# Designing a minibinder against DinB

The target was the damage-inducible protein DinB from Bacteroidota, and the sequence used may represent a single domain of it.

Target sequence: MKAFFKELFEYNFNFNQKTLTILTENQGLVSDKLIKLHSHVANSHGIWNSKIRPSNRSYKPWDIYSVPELIELNLDNFNTSMAIIDEFDLDLPINYSLSTGKMFTHSIRDILFQIINHSTYHRGQIATEFRQCNMEPILTDWIVYKMS

The site spanned helices, strands and loops of DinB. It included a group of histidines (H40, H118 and H122), a loop running from K60 to D63 that carried the tryptophan W62, and a stretch of strand and loop from Y96 to F104.

The starting binder was a helical protein of 94 residues: MSKEELIKELADKLVDALFEMDEEAVKKILFEYTKKFKELGVELTADDVVEFIKEFVKKGGGADRYDKNEVMYAAYDNLILLDDILVEVRKELQ

Predicted structure:
């Protein structure tokens, strides 16, 4: 299970990094929506990592970052997730609360998969926005990654 | 305005703000509607907001501009944001 999750996070990091590199190379074409979507993916990743391993950094779901900041955040988020996978039993339940005090309990495995699944969903939206900005999206499917 | 009309109006405005990822719009809408629901004796929660969007979509709301499944994803995906903003709004109304 740990080896599979490491591979999922390597996949997720690799394609998020490639997509951000394209933004760096095409800054004149990048819409506000692309920045918002990438920022949301980075913030959500950081929020979920912080439920497992508390951080000094506060993440807000819609905070906006520059492309260089996003490249750094994706690396930091990836490294934190890999450390979580190494350190914890993935079946360990995590108790966390929302700002209202509403409580939830989920396994580390479920939280890690939420990060992957959420990022994959928004990569689909990012691909659509690439085309609307006249940029060619890359293929980011899991099986494409496995074939390369 | 009836409770049903208030629910529909909130959901309609909030769906647009969620798709635009416009946090200031979401805060303004939730501030306004927290006051209106409080006048009806109801404390608006993030769960209520998600349920109101579900009811709105179920009745065909927003179908002219959004896919219903994408609306529901946006509502659930942003539960943490909605919860954070409602805490902030309640503090401002005290």
């Amino acid at each position: 299970m740990k080896a599979f999750f490491k591979e999922l996070f390597e996949y997720n990091f690799n394609f998020n990094q490639k997509t951000l590199t394209i933004l760096t190379e095409n800054q004149g074409l990048v819409s506000d929506k692309l920045i918002k979507l990438h920022s949301h993916v980075a913030n959500s990743h950081g929020i979920w990592n912080s439920k497992i391993r508390p951080s000094n950094r506060s993440y807000k779901p819609w905070d906006i970052y520059s492309v260089p900041e996003l490249i750094e955040l994706n690396l930091d988020n990836f490294n934190t997730s890999m450390a979580i996978i190494d350190e914890f039993d993935l079946d360990l339940p995590i108790n966390y609360s929302l700002s209202t005090g509403k409580m939830f309990t989920h396994s580390i495995r479920d939280i890690l998969f939420q990060i992957i699944n959420h990022s994959t969903y928004h990569r689909g939206q990012i691909a659509t926005e690439f085309r609307q900005c006249n940029m060619e999206p890359i293929l980011t499917d899991w099986i494409v990654y496995k074939m390369s | 305005m009836s409770k049903e009309e208030l629910i529909k109006e909130l959901a309609d405005k909030l769906v647009d703000a969620l798709f635009e990822m416009d946090e200031e719009a979401v805060k303004k809408i939730l501030f306004e509607y927290t006051k209106k629901f409080k006048e009806l004796g109801v404390e608006l929660t993030a769960d209520d907001v998600v349920e109101f969007i579900k009811e709105f979509v179920k009745k065909g709301g927003g179908a002219d501009r959004y896919d219903k499944n994408e609306v529901m994803y946006a509502a659930y995906d942003n539960l943490i944001l909605l919860d954070d903003i409602l805490v902030e709004v309640r503090k401002e109304l005290q």

Each candidate was made from the best design so far, called the parent, and compared with it. All structures and binding outcomes described here came from computation, not from measurement.

1. The first candidate combined E20->Q/D84->Y/V87->T. In the parent, E20 made a backbone hydrogen bond to target K36, while on the binder's fourth helix D84 hydrogen-bonded to target S99 and V87 rested against S99 and T100. Computed binding went down, and the mutations were dropped. Q20 only grazed K36, Y84 lay against target K60 and hydrogen-bonded to it, and T87 bonded to S99. Nearby, binder D83 lost its hold on T100. The new bonds may not have repaid the lost ones, though no single mutation could be blamed.

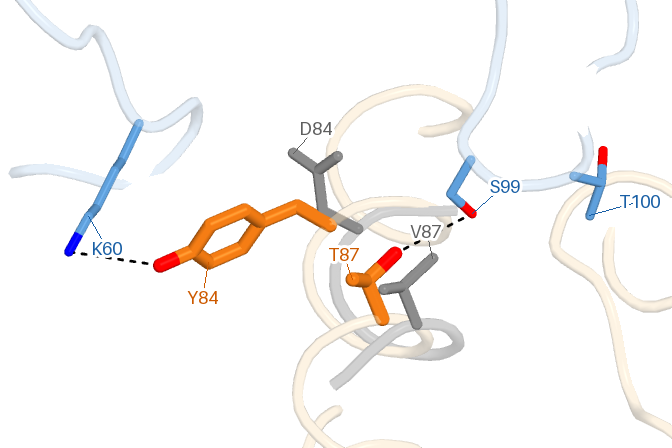
V87->T and D84->Y beside target K60, S99 and T100, with old side chains in gray, new ones in orange and target residues in blue. Dashes in these pictures mark polar contacts in a single prediction; the discussion ignores those that don't recur across predictions.

2. M21->W changed a binder loop residue that nestled among target K33, K36, L37, H40 and W62. Predicted affinity hardly moved, so methionine stayed. The tryptophan reached the same residues except K33. Elsewhere the binder gained some packing but lost hydrogen bonds to target K36 and T100. The spot apparently had room for a larger hydrophobic side chain without rewarding it.

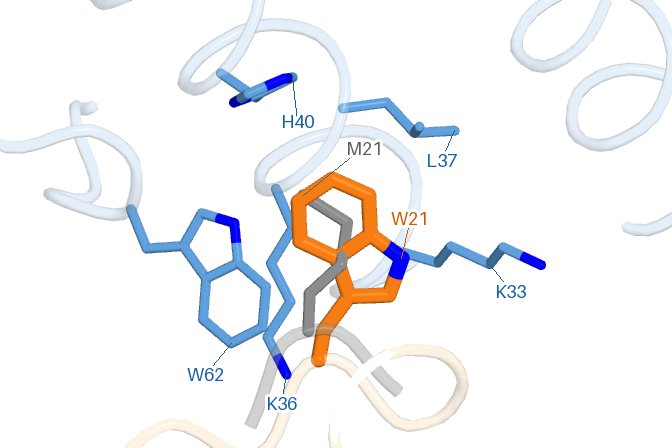
M21->W with target K33, K36, L37, H40 and W62.

3. Next came E23->K/I80->F/V87->E. On the binder's second helix, E23 touched target W62 and sat near the like charge of target D63. On the fourth, I80 only brushed target I47, W48, P61 and L98, and V87 lay against target S99 and T100. The combination was expected to enhance affinity, and it became the parent. F80 settled against target I47, W48, K51, Y96 and L98, while K23 kept the contact with W62 and E87 the one with S99. The aromatic ring probably filled a largely hydrophobic pocket that isoleucine had left partly empty, and lysine likely relieved the repulsion from D63. Because the mutations arrived together, their shares of the gain were unknown.

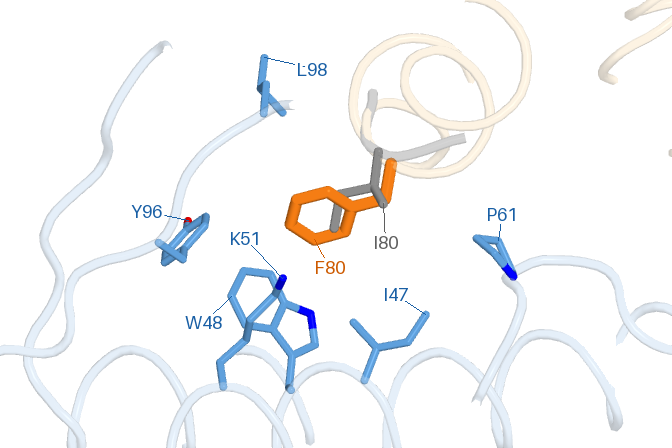
I80->F with target I47, W48, K51, P61, Y96 and L98.

4. D47->E lengthened an acidic side chain on the binder's third helix that formed a salt bridge with target K102. Computed binding stayed level, and D47 was retained. The glutamate leaned on target L98 and K102 without the salt bridge, which suggested a roughly even trade of charge pairing for packing.

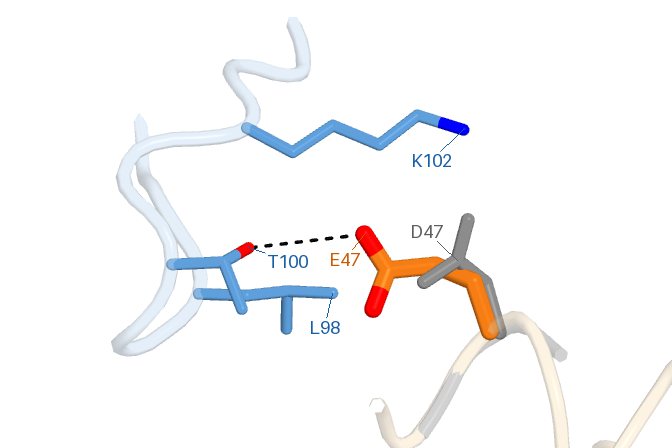
D47->E near target L98, T100 and K102.

5. S2->T altered a residue at the binder's N-terminus that had no lasting contact with DinB. The change was computed to be neutral and was not kept. Threonine made no steady contact either, so its extra methyl group presumably had nothing on the target to act on.

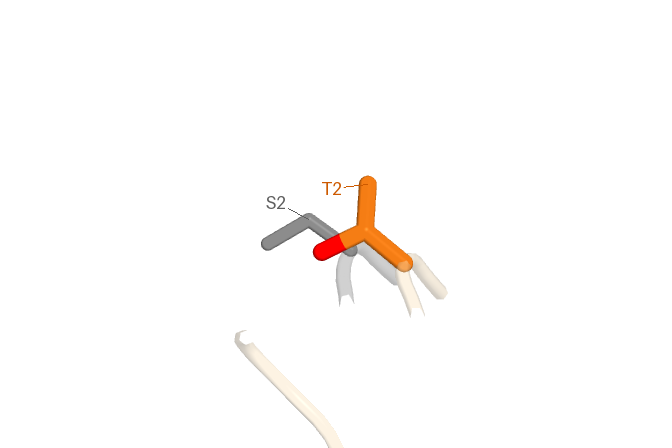
S2->T, with no target residue close enough to be drawn.

6. D77->S shortened a side chain on the binder's fourth helix that hydrogen-bonded to target H40, H118 and H122. Computed binding fell sharply, and the parent stood. Serine barely reached H118 and made none of those bonds, and binder F80 also slipped off target I47. A carboxylate can accept hydrogen bonds from several directions at once, which suits a cluster of histidines. A short, neutral hydroxyl seemingly could not take over that anchoring role.

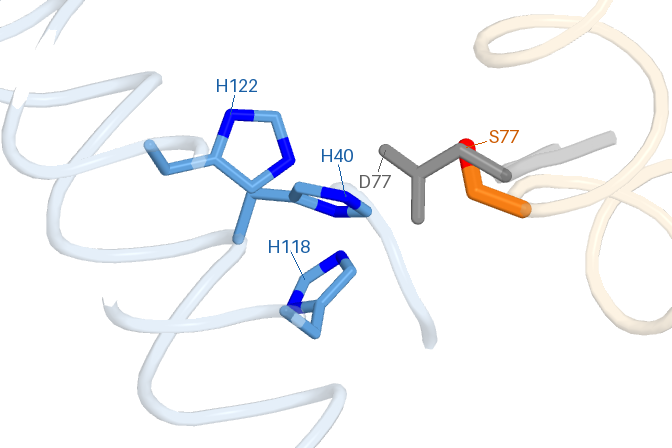
D77->S with target H40, H118 and H122.

7. E39->K reversed a charge on the binder's second helix, at a position that did not engage the target. Predicted affinity was essentially unchanged, and E39 remained. The lysine found no partner on DinB, so the charge was probably too remote to matter.

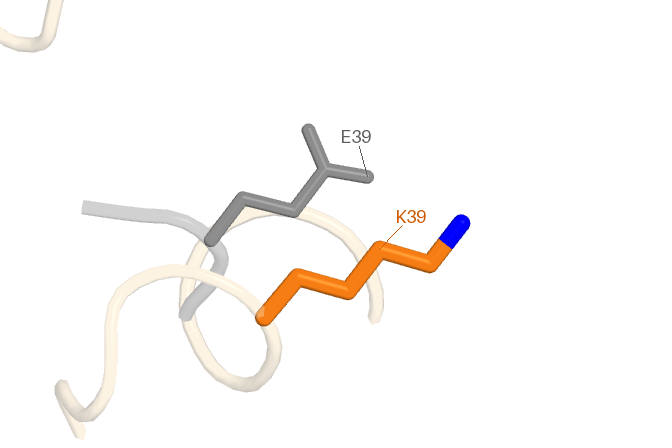
E39->K, with no target residue within drawing range.

8. K59->N replaced a lysine on the binder's third helix that made no steady contact with DinB. This made no real difference to computed binding, and the mutation was set aside. Asparagine likewise stayed out of the interface.

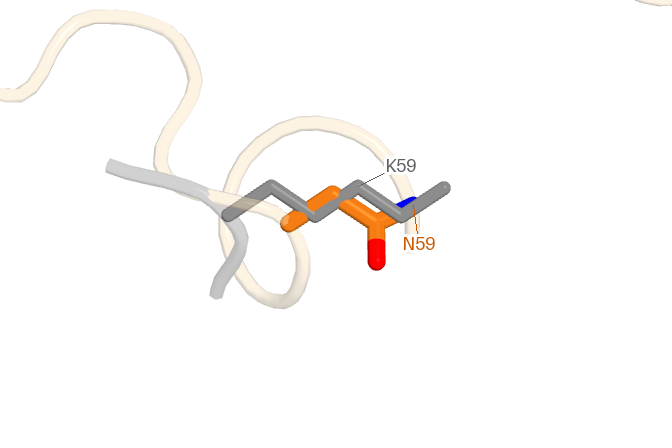
K59->N, with no target residue near enough to show.

9. N78->S trimmed a residue on the binder's fourth helix that both pressed against target W62 and hydrogen-bonded to it. Computed binding went up, and this candidate became the parent. Serine only skimmed W62, and binder V26 lost its contact with that ring, but binder K23 gained a hydrogen bond to the backbone of target P61. A smaller side chain may have let the target loop settle more comfortably against the binder. A hydrogen bond seen in a model is not always worth the space its side chain takes up.

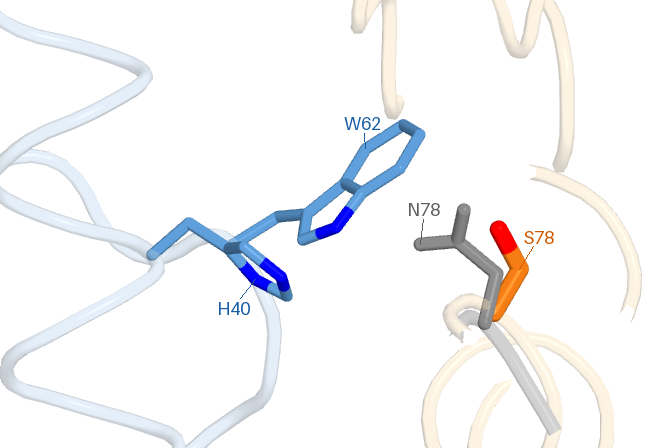
N78->S beside target H40 and W62.

10. S78->A then removed the hydroxyl from that serine, which was in light contact with target W62. The candidate was predicted to bind about as well as the parent, so S78 was carried forward. Alanine touched W62 just as lightly. Together with the previous candidate, this suggested that small size mattered here more than the ability to form hydrogen bonds.

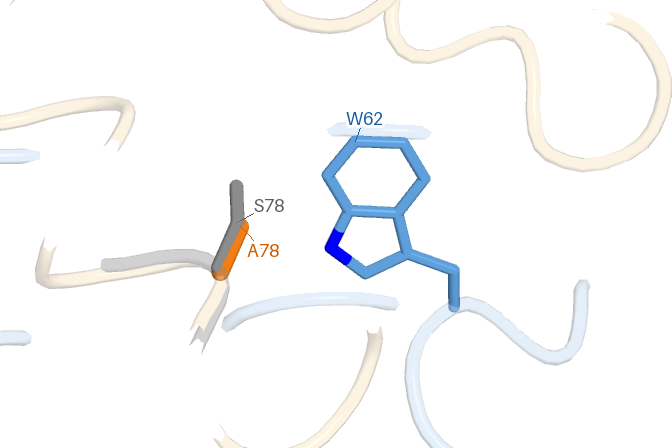
S78->A beside target W62.

11. L81->M exchanged a leucine on the binder's fourth helix that sat against target P61 and W62. The swap was computed to be unfavorable and was discarded. Methionine touched the same residues, but binder K23 lost its bond to the P61 backbone and binder D84 no longer rested on P61. The branched leucine may have supported this target loop better than a flexible, unbranched chain could.

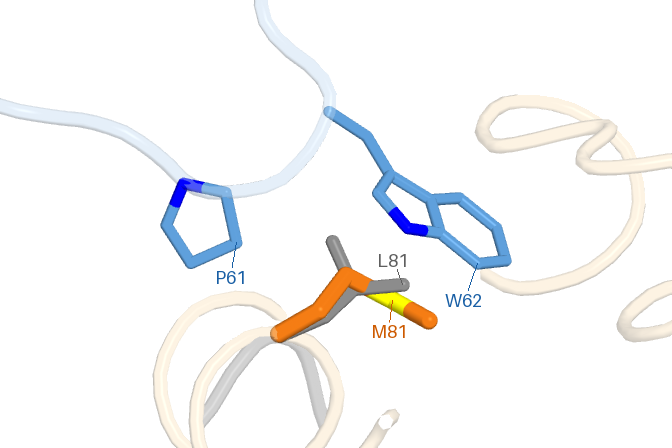
L81->M with target P61 and W62.

12. This candidate carried M21->R/Y73->Q/D84->S. In the parent, M21 lay among target K33, K36, L37, H40 and W62 and made a backbone hydrogen bond to K36. Binder Y73 rested on target Y121, and binder D84 on target P61. The set was expected to reduce affinity greatly, and none of it was kept. R21 held on to only H40 and W62, Q73 still met Y121, and S84 had no steady contact. Binder F19 also lost its backbone bond to K33. Placing a charge in methionine's greasy niche, close to target lysines, was a plausible cause, although the other mutations could have contributed.

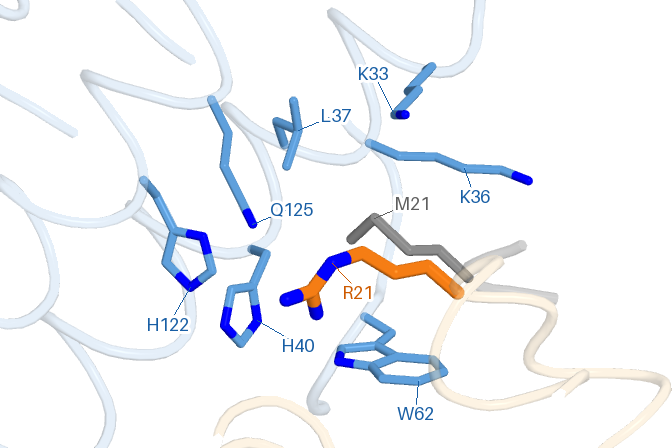
M21->R with target K33, K36, L37, H40, W62, H122 and Q125.

13. K23->A/L79->F/F80->E changed the binder's second and fourth helices together. K23 had touched target W62, bonded to the backbone of target P61 and formed a salt bridge with target D63. L79 had leaned on target L98, and F80 had occupied the pocket lined by target I47, W48, Y96 and L98. Computed binding declined, leaving the parent in place. A23 kept only the W62 contact, and F79 reached target L98 and K102. E80 formed a salt bridge with target K51 but, of the phenylalanine's partners, retained only L98. Binder M21 loosened as well. The new salt bridge probably did not make up for the lost ring and lysine contacts, but the effects could not be separated.

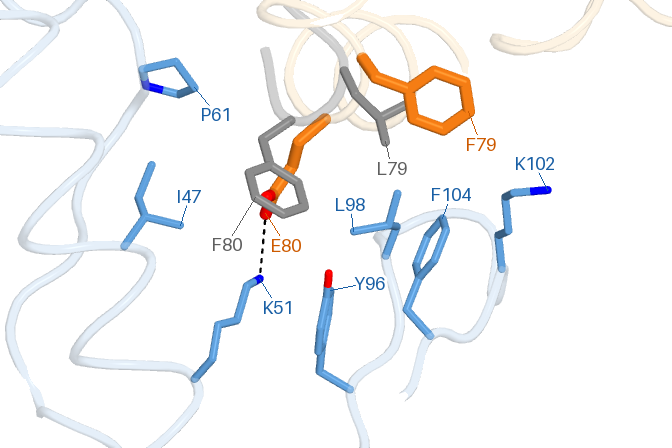
F80->E and L79->F with target I47, K51, P61, Y96, L98, K102 and F104.

14. L18->F put a ring on the binder's first helix, where leucine had lain against target W62. Predicted affinity held steady, and leucine was kept. The phenylalanine made only glancing contact with W62, and binder M21 lost touch with that tryptophan. A bigger side chain thus gave less packing, though apparently not enough less to matter.

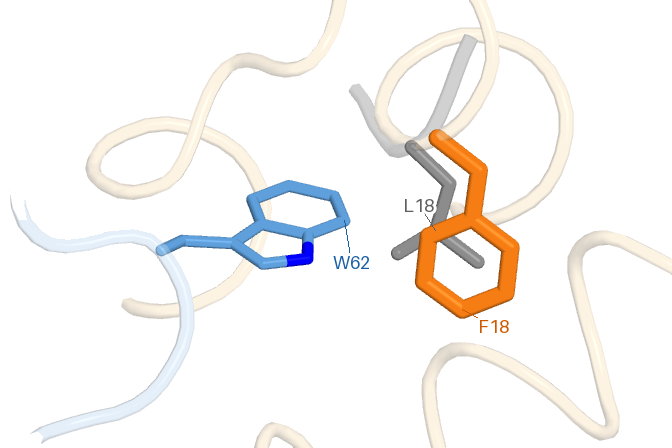
L18->F beside target W62.

15. L18->Y placed tyrosine at the same binder position, again replacing the leucine next to target W62. This mutation was expected to reduce affinity and was not adopted. Like phenylalanine, tyrosine scarcely met W62 and cost binder M21 its contact there. In addition, binder D84 came away from target P61. Since the plain ring had been tolerated, the hydroxyl was the likely problem, perhaps through crowding or the lack of a polar partner.

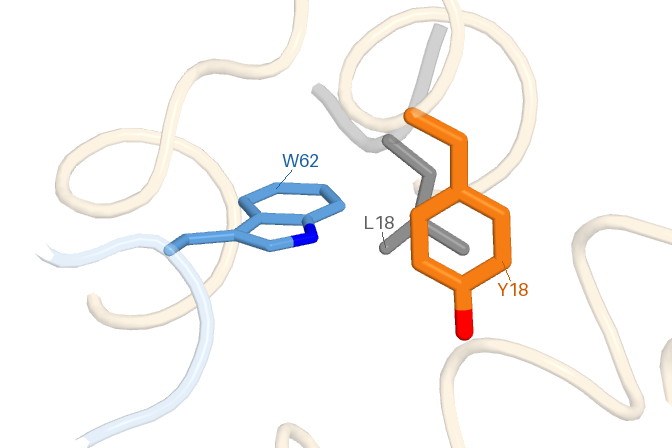
L18->Y beside target W62.

16. L82->F enlarged a residue on the binder's fourth helix that had no steady contact with DinB. The change was computed to be favorable, and the candidate became the parent. F82 did not engage the target either. Elsewhere, binder D84 gained a salt bridge with target K60, while binder F19 lost its backbone bond to target K33 and binder M21 left target H40. These contacts did not clearly explain the gain, though the ring may have adjusted how the helix sat within the binder.

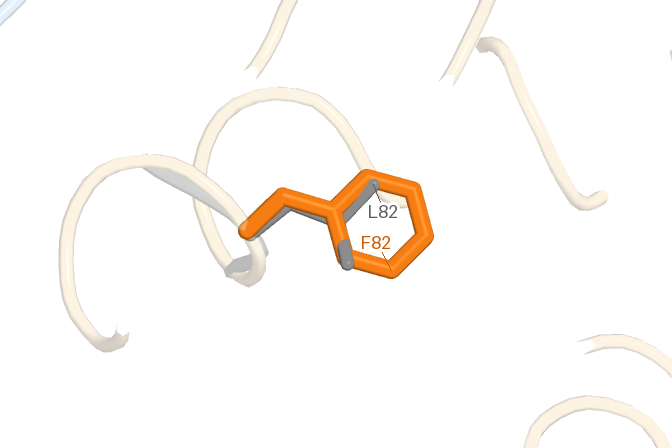
L82->F, with no target residue close enough to appear.

17. D83->L replaced an aspartate on the binder's fourth helix that lay against target L98 and S99 and hydrogen-bonded to both the backbone and the side chain of S99. Computed binding dropped steeply, so D83 stayed. Leucine kept the packing, but its side chain could form no hydrogen bonds. Binder E20, F80 and E87 also lost their contacts with target K36, Y96 and S99, respectively. The aspartate's bonds probably pinned this target loop in a way that a nonpolar group of similar size could not.

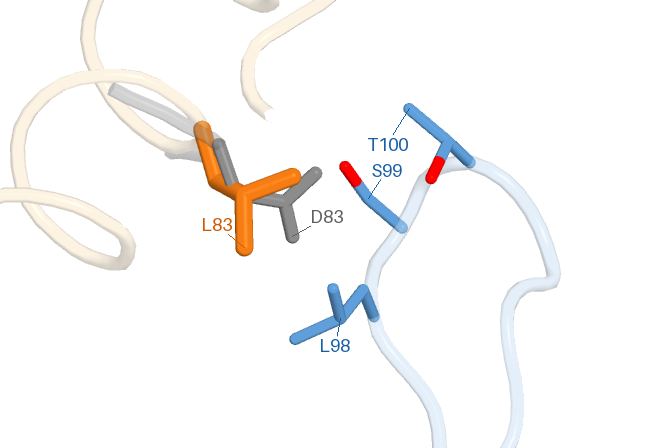
D83->L with target L98, S99 and T100.

The best design overall was candidate 16, which carried E23->K/N78->S/I80->F/L82->F/V87->E. Its computed binding was far better than that of the starting design, and its interface was predicted with confidence.

Final sequence: MSKEELIKELADKLVDALFEMDKEAVKKILFEYTKKFKELGVELTADDVVEFIKEFVKKGGGADRYDKNEVMYAAYDSLFLFDDILEEVRKELQ

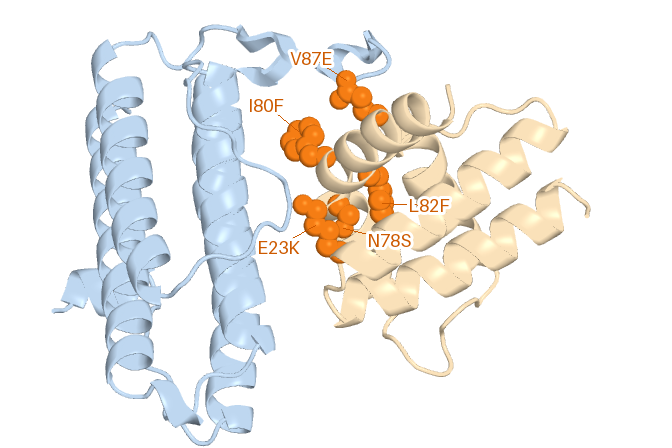
The whole final complex, with DinB in pale blue, the binder in pale orange and the side chains that differ from the start as orange spheres.

Against DinB, the predictions favored a binder anchored by aspartates on its fourth helix, with D77 facing target H40, H118 and H122, and D83 bonding to target S99. Around these anchors they favored well-fitted hydrophobic side chains, such as leucine at binder position 81 against target P61 and W62, and methionine or tryptophan at position 21 beside target L37. They also favored a small residue at binder position 78, next to W62, and phenylalanine at position 82, outside the direct interface. Binder F80 in the pocket of target I47, W48, Y96 and L98, and binder K23 near target D63, appeared helpful too, although that evidence came only from combined mutations.

The clearest things to avoid were serine at binder position 77 and leucine at 83, each of which gave up an aspartate's hydrogen bonds. The predictions also disfavored methionine at 81, tyrosine at 18, and the combinations that put a charge at 21 or 80. Changes to polar binder residues away from the interface, at positions 2, 39 and 59, offered no predicted benefit.